A binder for this site has to satisfy an exposed strand edge, cover the hydrophobic side chains beside it and accommodate a rim of both positive and negative charges. The target is a conjugal transfer protein from Bacillota, possibly a single domain of it, and the binder is a 74-residue minibinder. All structures and binding effects described here are computed, not measured.

Target sequence: MLHTLKKDGVVLPNKLWECANGEGHITNVLKHWGHDVVTSDLIDRGSIDKKIDFLKIEDNPYKRRSIITNPPYKQSLEFVRKSIDILETGELAIFHLKIQFLEGKERYKFFKENPPKYVYIHSSRVRCAMNGDFEKYKASAVCYCWFVFEKGFDGETTIRWIE

Starting binder: GRTIRVRSIEMILMVAYLSLMESLRRDGEFNTPEGRALLKRMQRLLKTIDANDPAALAQARRRVAQDKAERASQ

Backbone model:
Amino acid sequence: MLHTLKKDGVVLPNKLWECANGEGHITNVLKHWGHDVVTSDLIDRGSIDKKIDFLKIEDNPYKRRSIITNPPYKQSLEFVRKSIDILETGELAIFHLKIQFLEGKERYKFFKENPPKYVYIHSSRVRCAMNGDFEKYKASAVCYCWFVFEKGFDGETTIRWIE
Amino acid sequence: GRTIRVRSIEMILMVAYLSLMESLRRDGEFNTPEGRALLKRMQRLLKTIDANDPAALAQARRRVAQDKAERASQ
């Protein structure tokens, strides 16, 4: 997931906020790479910096940070909307979501108003079977993407395949 | 991997799914029930878009083919 971005030369901002930290899979990799990461979640599993209901905040508690996360599936669009709302111009909202995030009438309207700057598509398909198990093709074939939104962006979307 | 630049959500969707179908075929992923179901879902989506904007699908197919040819030449 993140390893394929780095292998392909994708440069992430140094200062990041993981706002749906979960078990810390994204955060642990980013910190290992030397990123300055703050963490939050609705649930404190003992490893987050602050317990925050991301969708209910009105003011950005972590200025000068881009956002990177894999949000709860049912609230994916709400997380993206909130991120773009609270970020400052030029900051990134970086989301790991299934390719199906591109589908649906409400998401369609959102994308017309808020085009992503990048869409990184995993070329080798399922690296994350259920529970992160890489058992070969017994799990569903699930295609994930990194969607990168930049606050204030109104240009062409770059689609890139990553290993 | 090479990049493809697109201006509309329709083109993003079509380019992404056409490219993914090519990769899945190359890797033999359509030889499982899950892979065949995914292929059918993707084909159904592309048919719906094609019915509304056939020129857009044709353009997306050309962009994906061009990208594939450029990758093969490297």
């Amino acid at each position: 997931m993140l390893h394929t971005l780095k292998k392909d030369g994708v440069v992430l901002p140094n200062k990041l906020w993981e706002c749906a930290n979960g078990e810390g899979h994204i955060t642990n990799v980013l910190k290992h790479w030397g990123h300055d990461v703050v963490t939050s979640d609705l649930i404190d599993r003992g490893s987050i910096d602050k317990k925050i209901d991301f969708l209910k905040i009105e003011d950005n508690p972590y200025k000068r940070r881009s956002i990177i996360t894999n949000p709860p599936y049912k609230q994916s669009l709400e997380f993206v909307r909130k991120s773009i709302d609270i970020l400052e111009t030029g900051e990134l909202a970086i989301f790991h979501l299934k390719i199906q995030f591109l589908e649906g009438k409400e998401r369609y309207k959102f994308f017309k108003e808020n085009p992503p700057k990048y869409v990184y598509i995993h070329s080798s398909r399922v690296r994350c079977a259920m529970n992160g198990d890489f058992e070969k093709y017994k799990a569903s074939a699930v295609c994930y993407c990194w969607f990168v939104f930049e606050k204030g962006f109104d240009g062409e979307t770059t689609i890139r395949w990553i290993e | 991997g090479r990049t493809i630049r697109v201006r509309s959500i329709e083109m993003i969707l079509m380019v992404a799914y056409l490219s993914l179908m090519e990769s899945l075929r190359r890797d033999g992923e359509f030889n499982t029930p899950e892979g065949r179901a995914l292929l059918k879902r993707m084909q159904r989506l592309l048919k719906t878009i094609d019915a509304n904007d056939p020129a857009a699908l044709a353009q997306a197919r050309r962009r994906v083919a061009q990208d594939k040819a450029e990758r093969a030449s490297q």

At the start, the binder's short strand pairs with the target's strand at Thr157 and Ile159. Its first helix lies across the neighbouring hydrophobic surface, and its second reaches the target's Glu103.

The first candidate combines Val6Arg and Glu29Lys and is predicted to bind worse than the starting design. Val6, in the binder's strand, hydrogen-bonds backbone to backbone with the target's Thr157 and rests against Ile159, while Glu29, in a loop, only grazes the target's Arg125. The variant has no reliable pose. Arginine may suit the hydrophobic strand contact poorly, or lysine may be repelled by Arg125.

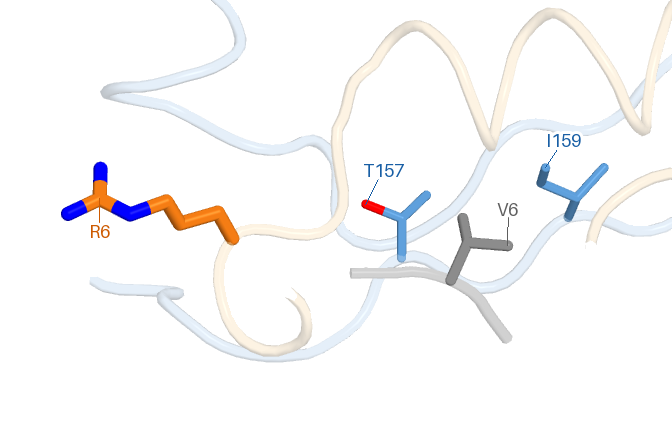
Val6Arg, laid onto the earlier design's pose beside target Thr157 and Ile159, with the old side chain gray, the new one orange and target residues blue. Here and below, any dashes link polar atoms that lie close in one sampled model; only those that persist from model to model count as bonds in the text.

Glu10Val with Ser19Lys, both in the first helix, gives a predicted loss. Glu10 hydrogen-bonds to the target's Tyr108 and forms a salt bridge with Lys112, neither of which a valine side chain can do. Ser19 sits against the target's Trp161, where lysine may be too long. The variant cannot be placed with confidence, and either change could be responsible.

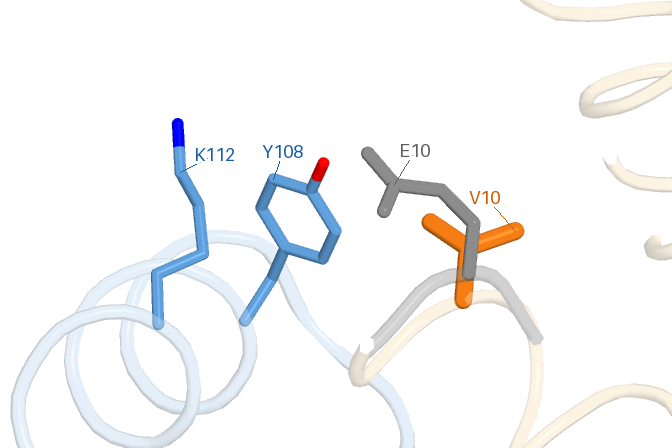
Glu10Val with target Tyr108 and Lys112.

Arg7Lys is predicted to be harmless but no improvement, so it is not kept. In the loop after the binder's strand, lysine lies against the target's Glu156 as arginine does, and binder Val6 adds contact with Thr157. Either long, positive side chain seems to suit this acidic neighbour.

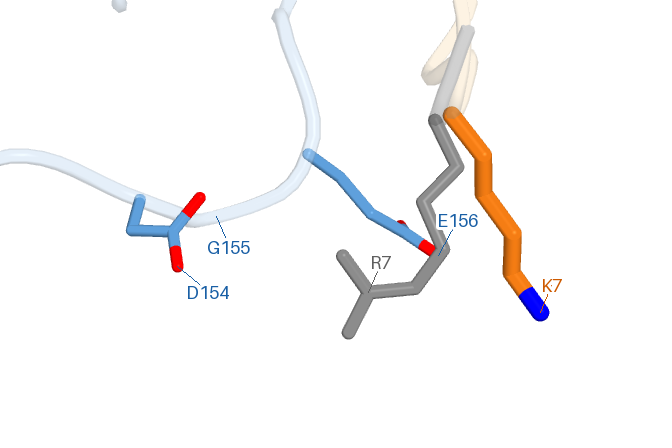
Arg7Lys with target Asp154, Gly155 and Glu156.

Glu29Phe brings a predicted gain and becomes the running best. Where the loop's glutamate hardly reaches the target's Arg125, phenylalanine settles against it. A broad aromatic face may serve better here than an opposite charge that makes little contact.

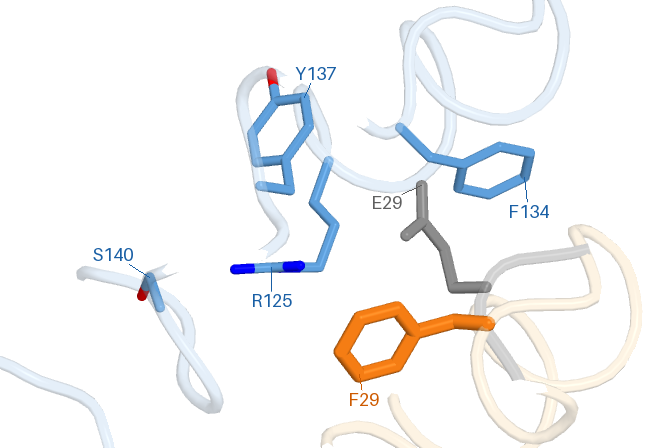
Glu29Phe with target Arg125, Phe134, Tyr137 and Ser140.

Ile4Asn with Asp27Ser produces a large predicted loss. Ile4 pairs its backbone with the target's Ile159 and leans on Trp161, whereas Asp27, in the first helix, now only brushes Arg125. No dependable pose emerges. Asparagine is polar and a poorer strand former, making it the likelier cause, though the substitutions are not separated.

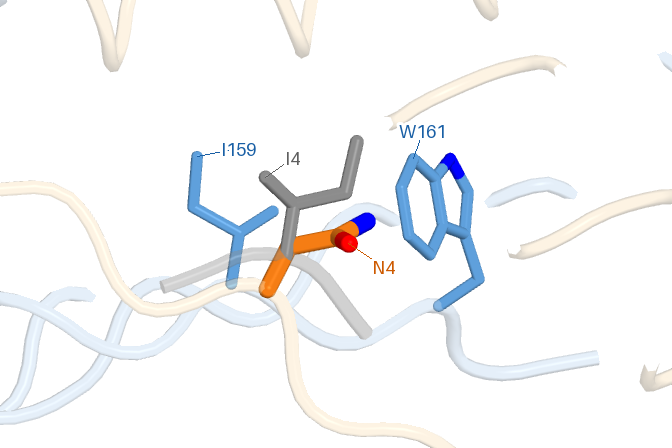
Ile4Asn with target Ile159 and Trp161.

The candidate carrying Arg5Ser and Leu13Val is predicted to bind worse. In the strand, serine keeps Arg5's contact with the target's Glu156 but loses Thr158. In the first helix, Leu13 covers the target's Leu102 and Glu103, while valine scarcely reaches Leu102. Both shorter side chains cover less surface, which a new salt bridge from binder Arg7 to Glu156 apparently does not offset.

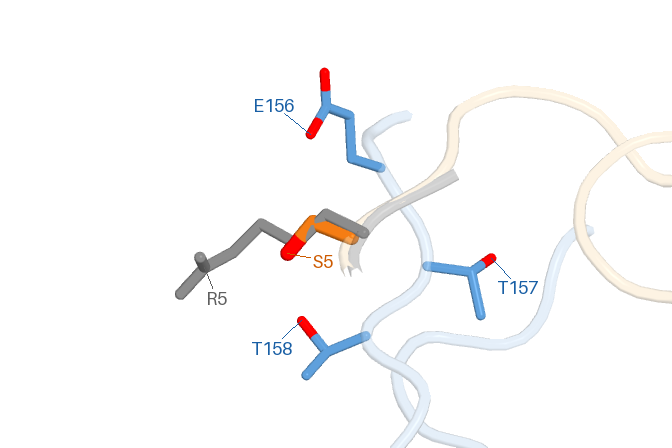
Arg5Ser with target Glu156, Thr157 and Thr158.

Arg41Phe is predicted to be very harmful. From the second helix, Arg41 lies against the target's Gln100 and forms a salt bridge with Glu103. Phenylalanine offers this polar patch neither charge nor hydrogen bond donors, and the binder's placement becomes uncertain.

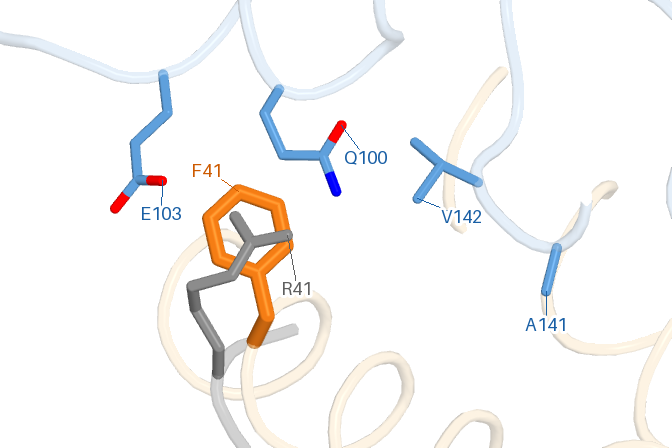
Arg41Phe with target Gln100, Glu103, Ala141 and Val142.

Arg41Glu causes a large predicted loss too, again without a reliable pose. Glutamate is polar, but it would bring a negative charge toward the target's Glu103. Together, the two variants suggest that the salt bridge is what matters here.

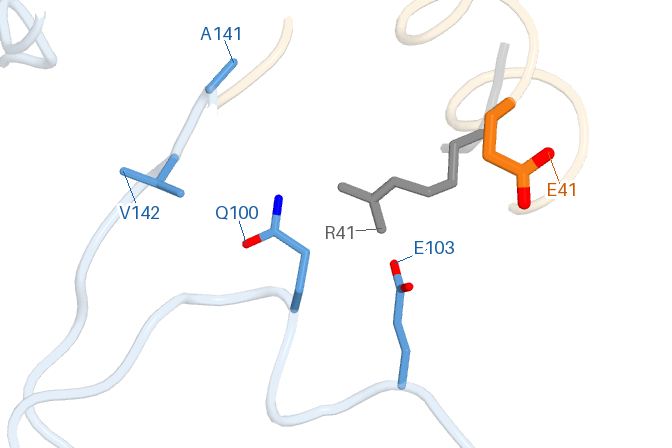
Arg41Glu with target Gln100, Glu103, Ala141 and Val142.

With Glu10Phe and Asp27Leu, the binder is predicted to bind far worse. Both replace acids in the first helix with hydrophobic residues, giving up Glu10's polar bonds to the target's Tyr108 and Lys112 and altering Asp27's marginal contact with Arg125. The pose is unresolved. Both candidates that remove Glu10 fare badly, but each carries a second substitution.

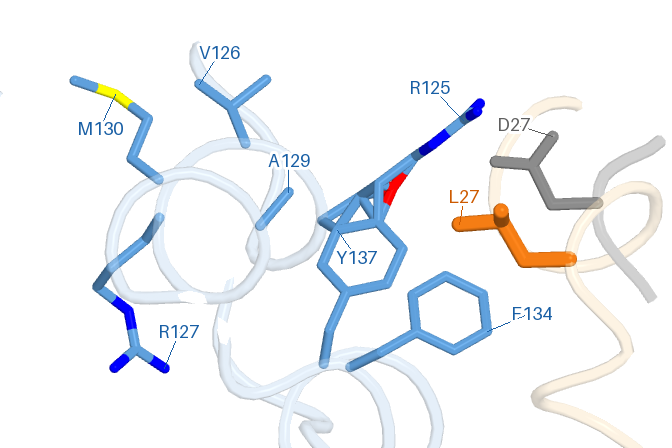
Asp27Leu with nearby target residues including Arg125, Ala129, Phe134 and Tyr137.

Val6Gly with Leu24Glu is predicted to be strongly harmful. Glycine removes the side chain resting on the target's Ile159 and probably loosens the binder's strand. Glutamate replaces a first-helix leucine lying against the target's Arg125, and any charge attraction fails to compensate. With no trustworthy pose, the loss cannot be divided between them.

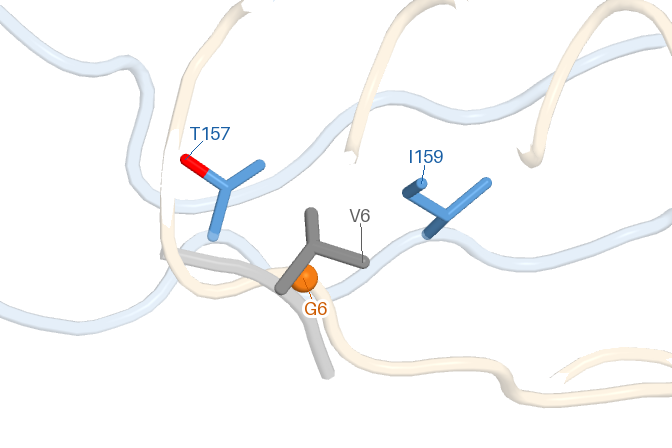
Val6Gly with target Thr157 and Ile159.

Leu13Arg with Leu24Tyr yields a predicted gain, and both enter the running best. Arg13 keeps leucine's contact with the target's Leu102, gives up Glu103, reaches Tyr108 and hydrogen-bonds to the backbone of Leu102 and Gly104. Its long stem can cover hydrophobic surface while its tip donates to carbonyl oxygens. Tyr24 lies against Arg125 as leucine does. Elsewhere, binder Arg7 gains a salt bridge to Glu156, and binder Leu45 leaves Glu103.

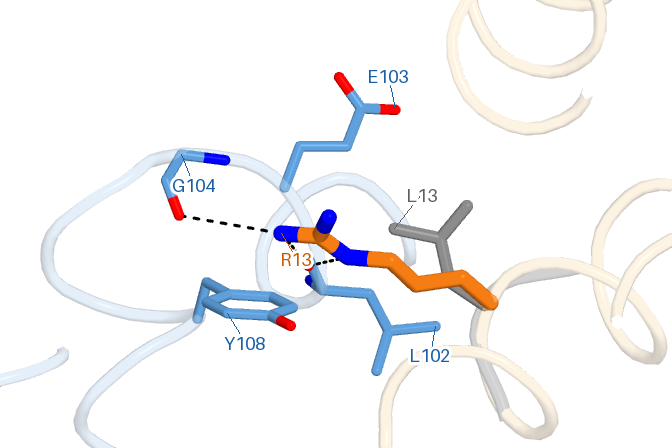
Leu13Arg with target Leu102, Glu103, Gly104 and Tyr108.

Met14Ala and Leu38Lys, in the first and second helices, are together predicted to be helpful and are carried forward. Neither position holds a steady target contact before or after, so direct contacts do not explain the result. The binder may sit slightly differently: its Arg2 and Arg5 gain salt bridges to the target's Glu163 and Glu156, and Ile4 gains side-chain contact with Ile159. Meanwhile, Glu10's bridge to Lys112 lapses, as does packing of Arg5 against Thr158 and Ser19 against Trp161.

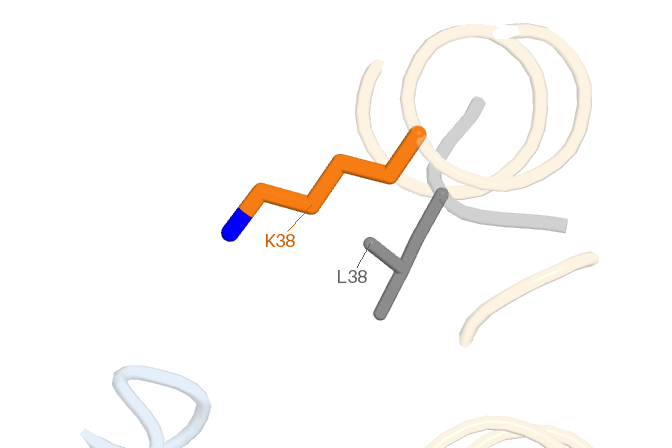
Leu38Lys, with no target residue close enough to be drawn.

Arg2Glu with Ile12Gln leads to a large predicted loss. Arg2, just before the binder's strand, hydrogen-bonds to the backbone of the target's Trp161 and pairs with Glu163, which glutamate would repel. Ile12, in the first helix, sits among the target's Leu102, Pro116, Thr157 and Ile159, a largely nonpolar hollow ill suited to an amide. Either could explain why no convincing pose is found.

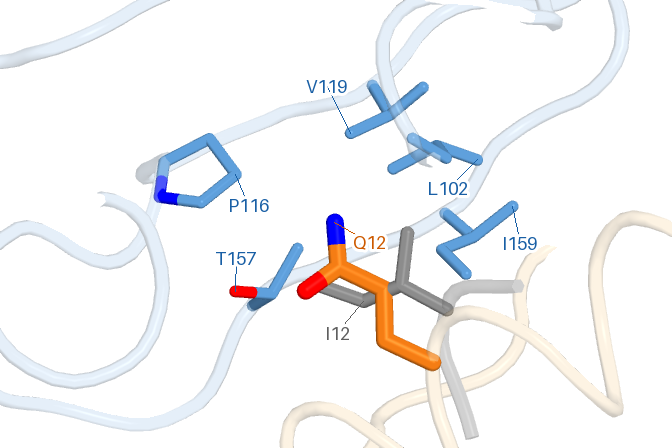
Ile12Gln with target Leu102, Pro116, Val119, Thr157 and Ile159.

Arg13Leu, which restores the original residue, is predicted to bind much worse. Leucine still touches the target's Leu102 but loses the hydrogen bond to its backbone and the contact with Tyr108. The binder's Arg2 and Arg5 salt bridges also disappear, although Glu10's returns. This lone substitution shows that the predictions favor Arg13 in this background, while Tyr24's own contribution stays unknown.

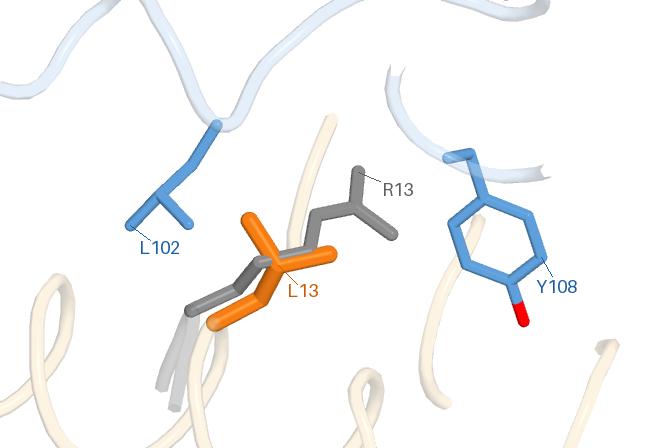
Arg13Leu with target Leu102 and Tyr108.

Tyr17Met is predicted to be harmful. In the first helix, tyrosine covers the target's Ile99 and Glu103 and hydrogen-bonds to the latter, whereas methionine makes only glancing contact with Glu103. This boundary between nonpolar and acidic surface seems to suit a ring with a polar tip.

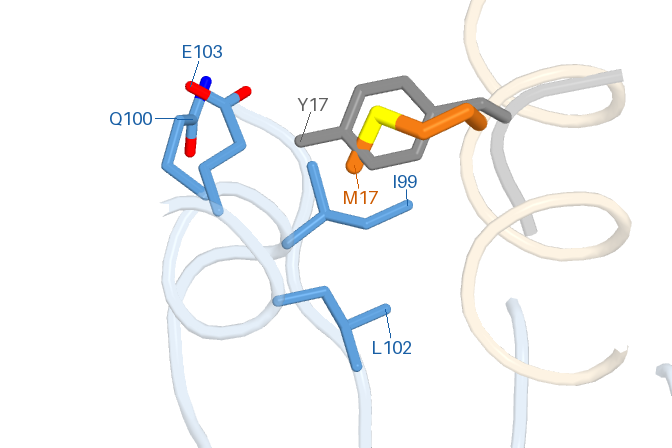
Tyr17Met with target Ile99, Gln100, Leu102 and Glu103.

Pairing Arg2Glu with Asn52Phe gives a large predicted loss. Glu2 keeps the backbone pairing and packing with the target's Trp161 but loses arginine's additional hydrogen bond there and the bridge to Glu163. In the second helix, Asn52 skims the target's Tyr108, and phenylalanine finds no lasting partner. Other contacts shift, including loss of binder Ser19's hydrogen bond to Trp161. The charge reversal is the more plausible cause, though it is never tested alone.

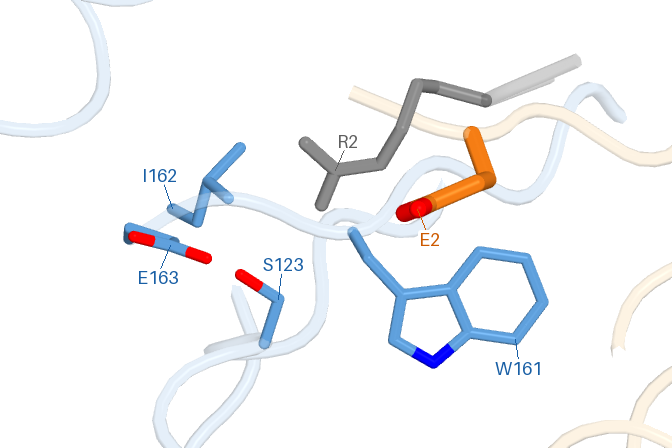
Arg2Glu with target Ser123, Trp161, Ile162 and Glu163.

The candidate with Arg7Leu and Arg63Lys is predicted to bind far worse. Leucine still lies against the target's Glu156 but offers it no charge, and lysine, in the third helix, loses Arg63's faint contact with Trp161. The binder also loses packing from Thr3 to Arg160 and Ile4 to Ile159, and Arg2's salt bridge. The small local changes hardly account for so large a loss, which may reflect a less well seated strand.

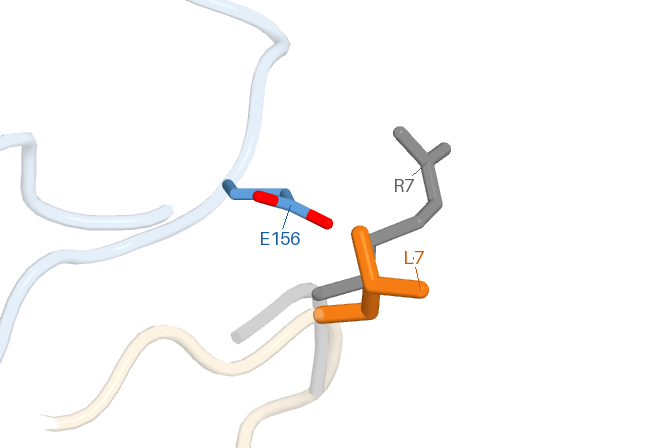
Arg7Leu with target Glu156.

Ser19Thr is predicted to bind better and joins the running best. Threonine keeps serine's hydrogen bond to the target's Trp161 and adds packing against Ile121 and Trp161, probably because its extra methyl fills a small gap beside the first helix. Binder Arg2 and Ser23 gain hydrogen bonds to the target's Ser123 and Tyr137, while Ile4 and Leu20 lose packing with Ile159 and Cys143.

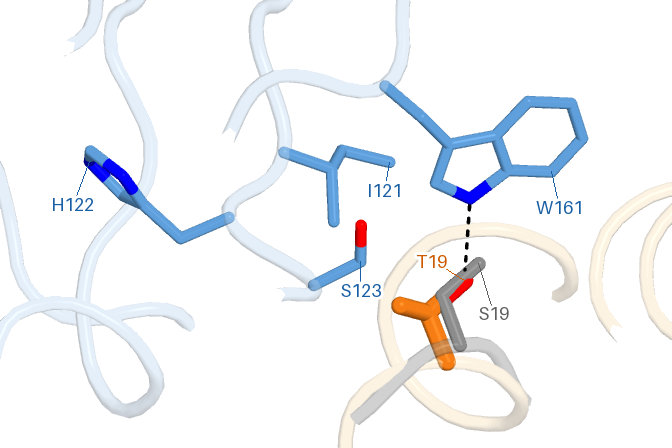
Ser19Thr with target Ile121, His122, Ser123 and Trp161.

The best design overall carries Leu13Arg, Met14Ala, Ser19Thr, Leu24Tyr, Glu29Phe and Leu38Lys. It is predicted to bind far better than the start, with a confidently modelled interface. Here Phe29 lies against the target's Phe134, Tyr137 and Lys138, and Tyr24 against Tyr137 and Cys143, so both have changed partners since their introduction.

Final binder: GRTIRVRSIEMIRAVAYLTLMESYRRDGFFNTPEGRAKLKRMQRLLKTIDANDPAALAQARRRVAQDKAERASQ

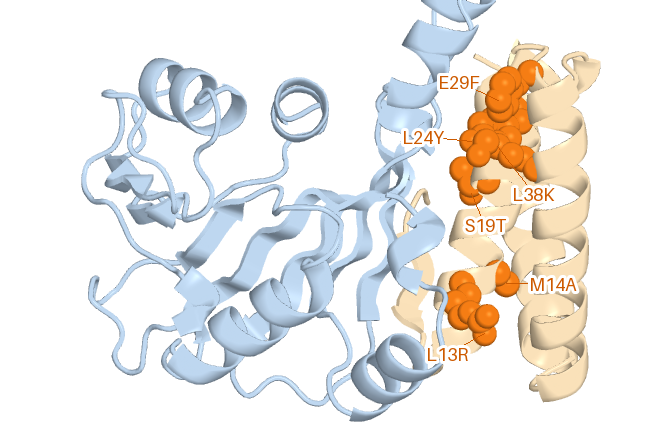
The whole final complex, with the target pale blue, the binder pale orange and side chains that differ from the start as orange spheres.

The predictions favor a binder that pairs its backbone with the target's Thr157, Ile159 and Trp161, with branched hydrophobic residues at binder positions 4, 6 and 12 and positive ones at 2, 5 and 7, near the target's acids. These preferences, like that for Glu10 beside target Tyr108, rest mainly on paired substitutions. Single substitutions give firmer support for binder Arg13 reaching the target's Leu102 backbone, Tyr17 and Arg41 engaging Glu103, Thr19 fitting between Ile121 and Trp161, and an aromatic ring at position 29. The predictions argue against introducing acids opposite the target's Glu103 or Glu163, putting polar residues or glycine in the hydrophobic contacts, and trading a side chain's hydrogen bond or salt bridge for hydrophobic bulk alone.